# Minibinder design against Prefoldin subunit 4

The target is Prefoldin subunit 4: MASSNSKGTFQPDSDVHISYEDQQKINIFARLNAKLEDIKDDVKIRENDLKSLEDACDEIALFDDDEQIPYLVGEVFIYQDLETTQKCLEEAKEKISAEITALNTKSVGIKDQMSELKAHLYGKFGSHINLEADE

Starting binder: GAEYRIIVGPNPEVRRIVEKVVRELRERGKDIELIIVDDEEEFRRRARAPPAVYAYEVDDEELEEIIEAILRAVQ

All structures and binding outcomes here are computed predictions, not measurements.

## Helix 3 and the loop before it

The first variant puts histidine in place of binder Tyr4, arginine in place of Glu57 and glutamine in place of Ala69. Of these, only Ala69 touches the target steadily, at Val73. The variant is predicted to bind more tightly, and all three mutations are kept. Gln69 reaches target Tyr71, Val73 and Ile78 and hydrogen-bonds to Gln80. Its length may explain the gain, as His4 and Arg57 make no lasting contact here.

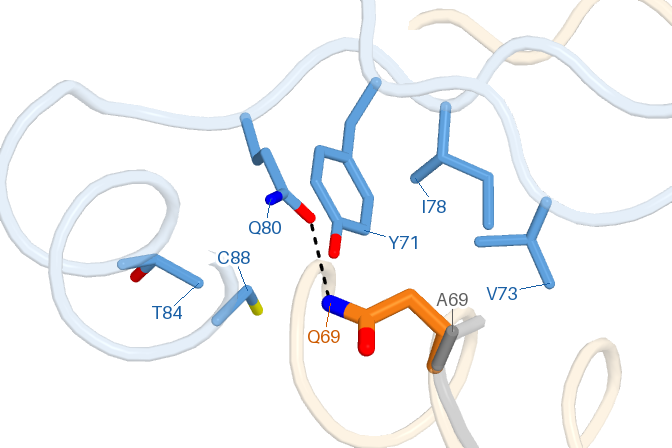
Glutamine (orange) in place of Ala69 (gray), with target residues including Tyr71, Val73, Ile78 and Gln80 in blue. Each close-up shows one of several predicted models, with close polar atoms joined by dashes; the discussion ignores those that don't recur across predictions.

Next come tyrosines in place of binder Ile6, Ala49 and Gln69. Ile6 grazes target Val76 and Phe77, Ala49 has no steady partner, and Gln69 holds the contacts just described. Computed binding is far weaker, so the mutations are dropped. No reliable placement of the binder emerges, which leaves the cause open.

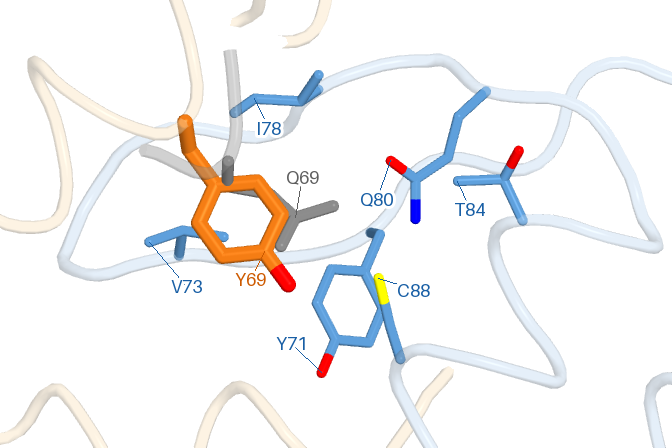
Tyrosine in place of Gln69, with target Tyr71, Val73, Ile78 and Gln80.

Alanine in place of binder Pro50 is paired with proline in place of Ala55. Pro50 only brushes target Pro70, and Ala55 has no stable contact. This variant is modelled to engage the target more strongly than the best design so far, and both mutations carry forward. Ala50 lies against target Leu72 and Phe77, Pro55 meets Asp49, Leu53 and Ile96, and binder Ala52 gains a backbone hydrogen bond to target Leu72. Relocating the rigid proline probably shapes the loop to fit both the target's strand and its helices.

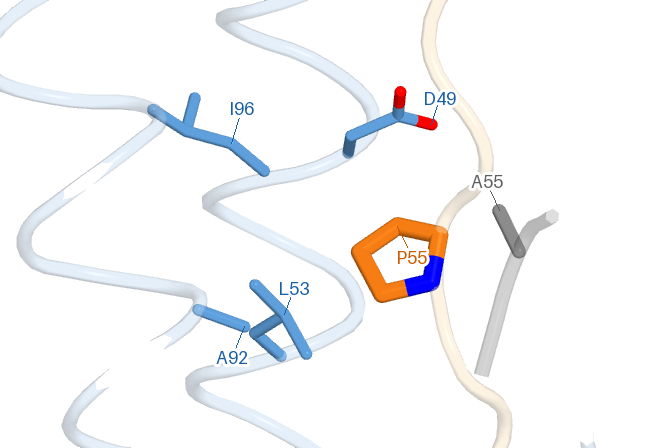
Proline in place of Ala55, with target Asp49, Leu53 and Ile96.

The following variant has phenylalanine in place of binder Ala47, serine in place of Pro55 and arginine in place of Ile70. Ala47 skims target Leu72 and Phe77, Pro55 rests on the target's helices, and Ile70 touches target Ile78. It is predicted to bind much more loosely and is discarded. The binder shifts: Phe47 presses on target Leu72 and Phe77 and Arg70 on Ile78 and Cys88, but Ser55 touches only Leu72. Losing the proline's hold on the helices may matter, as may placing a charge against nonpolar residues.

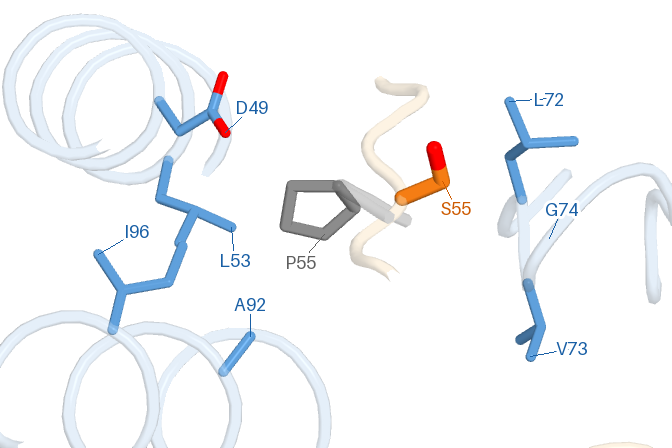
Serine in place of Pro55, with target Asp49, Leu53, Leu72 and Ile96.

## The target's strands and the turn between them

Asparagine in place of binder Phe43 comes with aspartate in place of Tyr56 and phenylalanine in place of Ile70. Phe43 covers target Glu75 and Phe77, Tyr56 covers Val73 and Gly74, and Ile70 meets Ile78. The computed result is far weaker binding, and none is kept. Phe70 reaches target Tyr71, Ile78, Gln80 and Cys88, but Asn43 and Asp56 lose contact. The binder moves, breaking the backbone bond from its Gly9 to target Glu75. Removing the two rings plausibly costs more than the new one supplies.

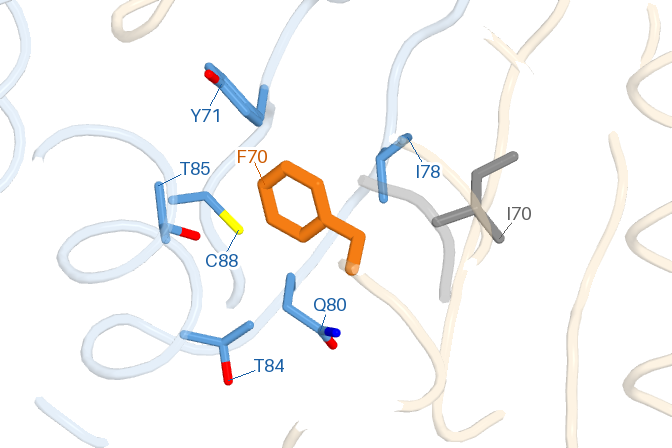
Phenylalanine in place of Ile70 near target Tyr71, Ile78, Gln80 and Cys88, with the old binder overlaid on the new pose.

Another variant has tryptophan in place of binder Arg46, arginine in place of Tyr56 and glutamate in place of Arg57. Binder Arg46 leans on target Phe77 and Tyr56 on Val73 and Gly74, while Arg57 now forms a salt bridge with target Glu99. It is modelled to engage the target about as strongly as the best design so far, which stands. Trp46 still meets target Phe77, and Glu57 has no steady partner. Arg56 takes over the bridge to target Glu99, suggesting that either loop position can supply the arginine.

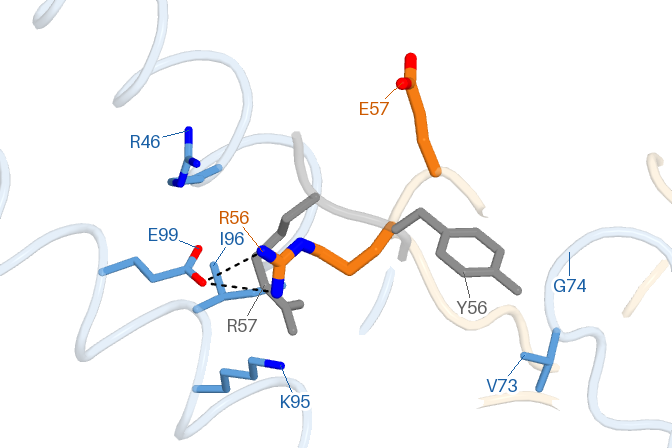
Arginine in place of Tyr56 and glutamate in place of Arg57, with target Arg46, Lys95 and Glu99.

## The binder's central loop

Here glycine is in place of binder Ala52, tryptophan in place of Tyr56 and methionine in place of Arg57. Ala52 touches target Tyr71 and Leu89 and bonds to the Leu72 backbone, Tyr56 covers Val73 and Gly74, and Arg57 pairs with Glu99. The variant is predicted to bind more loosely and is set aside. Gly52 and Trp56 make only glancing contact, and Met57 none that lasts. A floppier loop and the missing salt bridge could both contribute.

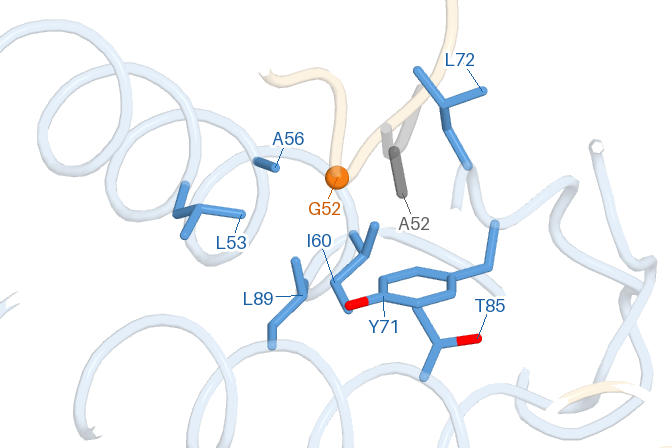
Glycine in place of Ala52, with target Tyr71, Leu72 and Leu89.

Arginine in place of binder Val8 accompanies leucine in place of Pro51. Val8 grazes target Glu75 and Val76, while Pro51 sits against Phe63 and Pro70. Computed binding is much weaker, and both mutations are dropped. Arg8 hardly reaches target Glu75, Leu51 turns to Glu59 and Ile60, and binder Ala50 loses target Leu72. The proline may be needed to hold the loop's shape.

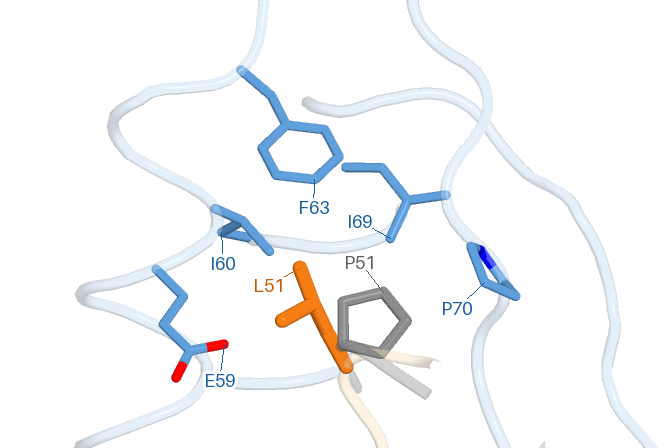
Leucine in place of Pro51, with target Glu59, Ile60, Phe63 and Pro70.

## Backbone pairing with the target's strands

The next variant carries valine in place of binder Arg5, tyrosine in place of Val53 and leucine in place of Tyr54. Arg5 pairs by backbone with target Tyr79, Val53 touches Leu72, and Tyr54 bonds to the Leu72 backbone while covering Tyr71 and Val73. Its predicted hold matches that of the best design so far, so it is not adopted. Leu54 gives up target Tyr71 and Tyr53 adds a hydrogen bond to target Ser52. The backbone bonds survive, which probably explains the tolerance.

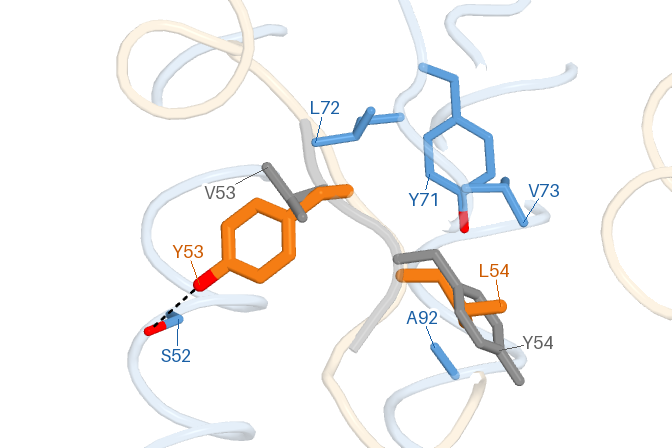
Leucine in place of Tyr54 and tyrosine in place of Val53, with target Ser52, Tyr71, Leu72 and Val73.

Valine in place of binder Ile7 is tested with serine in place of Arg72. Ile7 bonds to the backbone of target Phe77 and touches Phe77 and Tyr79, while Arg72 touches Cys88 and bridges to Glu91. Predicted binding is essentially the same, and neither is kept. Val7, also a branched strand-former, preserves the isoleucine's contacts. Ser72 makes none, so that salt bridge appears dispensable.

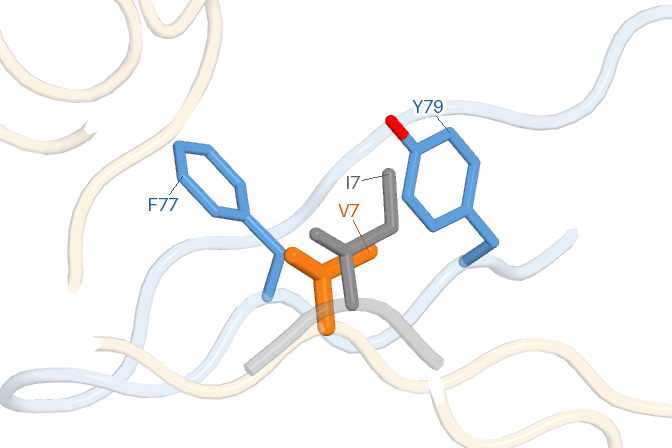
Valine in place of Ile7, with target Phe77 and Tyr79.

## Around target Gly74 and Phe77

Valine in place of binder Arg46 and leucine in place of Arg57 alter the side chains facing target Phe77 and Glu99, respectively. The computed outcome is weaker binding, and the arginines stay. Val46 still touches target Phe77, while Leu57 lies by target Gly74. Binder Tyr56 hydrogen-bonds to target Glu99, but this may be a poor substitute for the salt bridge.

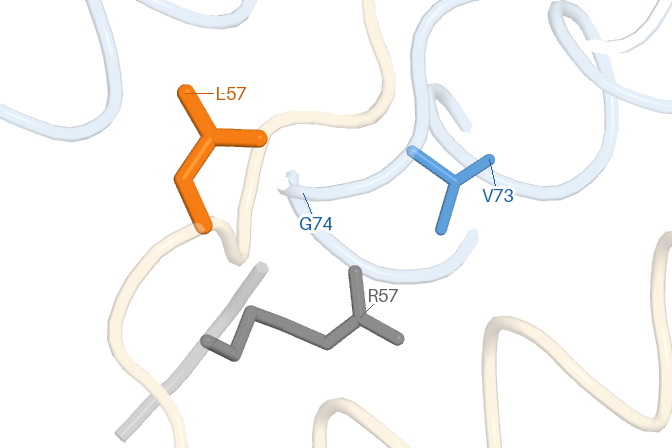
Leucine in place of Arg57 near target Val73 and Gly74, with the old binder overlaid on the new pose.

A further variant has proline in place of binder Val58, methionine in place of Glu62 and arginine in place of Glu68. Only Glu62 touches the target, lightly, at Gly74 and Glu75. The variant is modelled to engage the target more strongly than the best design so far, and all three carry forward. Met62 settles against target Val73 and Gly74, Arg68 brushes Glu91, and Pro58 has no steady contact. Trading an acid near target Glu75 for a nonpolar chain is a plausible cause, though it is not tested alone.

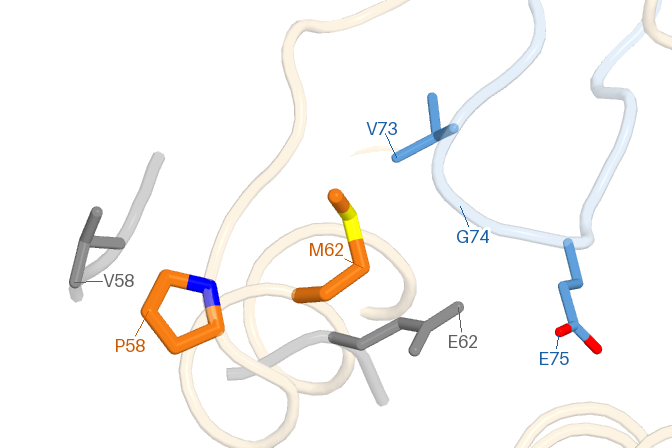
Methionine in place of Glu62 and proline in place of Val58, with target Val73, Gly74 and Glu75.

Histidine in place of binder Asn11 joins aspartate in place of Phe43 and glutamate in place of Ala73. Asn11 touches target Glu75, Phe43 covers Glu75 and Phe77, and Ala73 skims Ile78 and Gln80. This variant is predicted to bind far more loosely and is discarded. His11 keeps target Glu75 and Glu73 bridges to target Lys87, but Asp43 loses contact and binder Ile7 no longer lies against target Phe77. As with asparagine, a small polar residue at 43 seems unable to replace the ring.

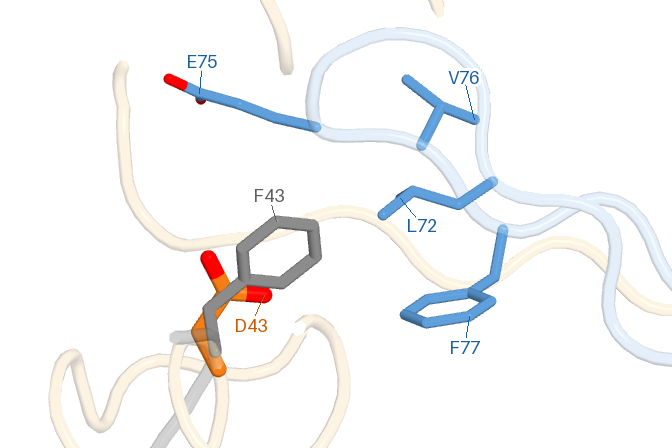
Aspartate in place of Phe43, with target Glu75 and Phe77.

## The target's helices

Lysines go in place of binder Arg57, Glu65 and Arg72, which respectively bridge to target Glu99, touch Val73, and meet Cys88 and Glu91. Computed binding is weaker, so the lysines are dropped. Lys65 retains target Val73 and Lys72 retains the Glu91 bridge, but Lys57 leaves Glu99 and only grazes target Arg46 and Asp49. Arginine's longer reach may be what secures that pairing.

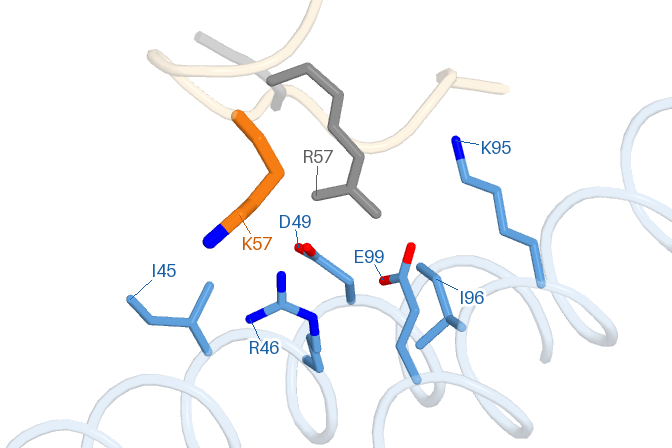
Lysine in place of Arg57, with target Arg46, Asp49 and Glu99.

Next, alanine is in place of binder Val8, proline in place of Ala50 and valine in place of Pro51. Val8 grazes target Glu75 and Val76, Ala50 meets Leu72 and Phe77, and Pro51 meets Glu59, Phe63 and Pro70. The variant is predicted to engage the target much less strongly than the best design so far and is not kept. All three new residues make only faint contact. The loop again seems to need Pro51, although both variants lacking it also change Val8.

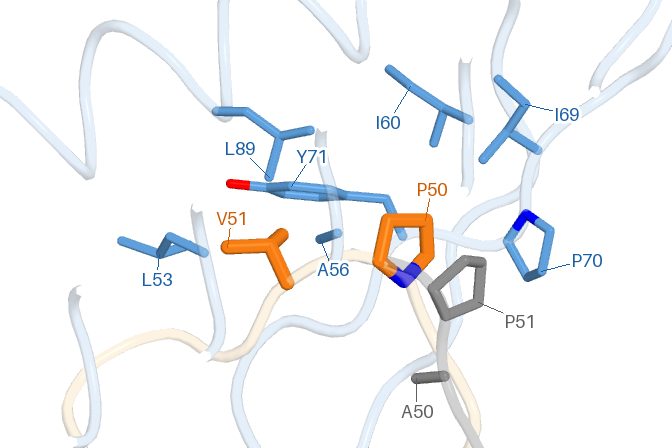
Valine in place of Pro51 and proline in place of Ala50 near target Ala56 and Pro70, with the old binder overlaid on the new pose.

## Target Phe77 and Tyr79

Methionine in place of binder Arg5 comes with valine in place of Ile6 and tyrosine in place of Phe43. Arg5 pairs with target Tyr79, Ile6 brushes Val76 and Phe77, and Phe43 covers Glu75 and Phe77. Predicted binding is about the same, and the best design so far stands. Met5 and Val6 reproduce the old contacts, as does Tyr43, which adds a hydrogen bond to the backbone of target Gly74. The ring itself seems to be what counts.

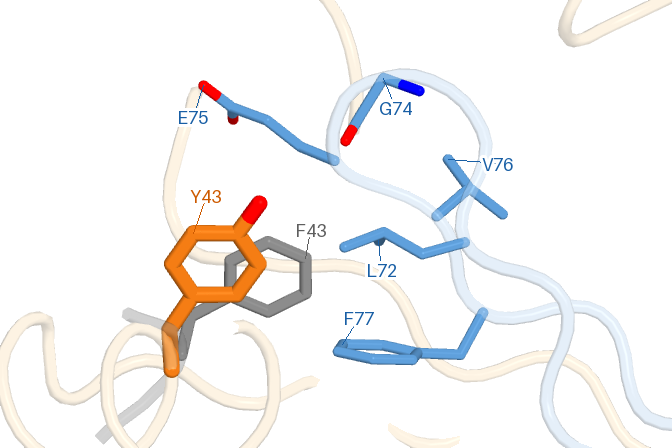
Tyrosine in place of Phe43, with target Gly74, Glu75 and Phe77.

Tyrosine in place of binder Arg5 is combined with glutamate in place of Val53 and lysine in place of Arg72. The old residues meet target Tyr79, Leu72, and Cys88 and Glu91, respectively. Computed binding is little altered, and none is adopted. Tyr5 and Glu53 keep their partners, and Lys72 keeps the salt bridge, suggesting that these positions are permissive.

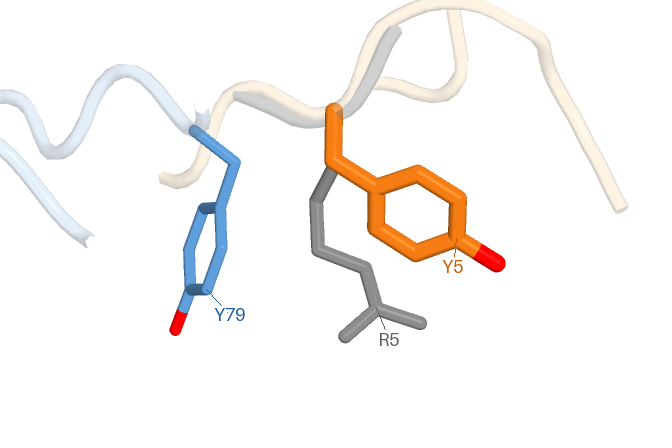
Tyrosine in place of Arg5, with target Tyr79.

## The whole interface

The best design overall carries His4, Ala50, Pro55, Arg57, Pro58, Met62, Arg68 and Gln69. It is predicted to bind far more tightly than the starting binder, with a confidently modelled interface.

Final binder: GAEHRIIVGPNPEVRRIVEKVVRELRERGKDIELIIVDDEEEFRRRARAAPAVYPYRPDDEMLEEIIRQILRAVQ

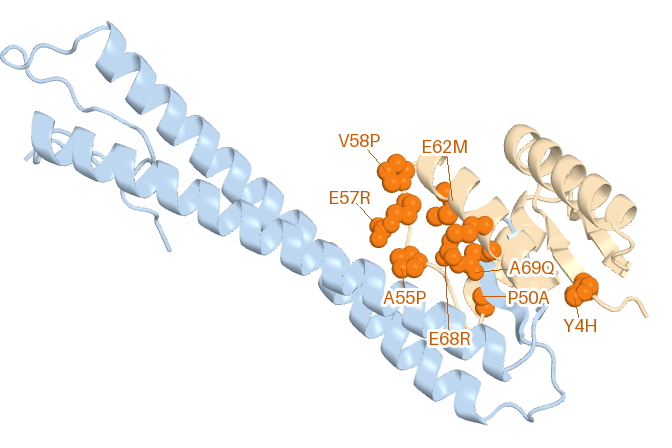
The final complex, with the target pale blue, the binder pale orange and side chains that differ from the start as orange spheres.

The predictions favor a binder that pairs by backbone with the target's strands: binder positions 5, 7 and 9 with target Tyr79, Phe77 and Glu75, and positions 52 and 54 with target Leu72. They also favor an aromatic ring at binder 43 over target Phe77, and a loop with alanines at 50 and 52 and prolines at 51 and 55. An arginine at 57, or possibly 56, suits target Glu99. In helix 3, the favored residues are methionine at 62, glutamine at 69 and isoleucine at 70, along target Val73, Gly74 and Ile78. Binder positions 5, 53 and 72 accept varied side chains.

Because the mutations come in groups, these assignments are inferences. The predictions argue against small polar residues at binder 43, replacing Pro51 or Pro55, glycine at 52, arginine or phenylalanine at 70, and leaving target Glu99 without an arginine partner.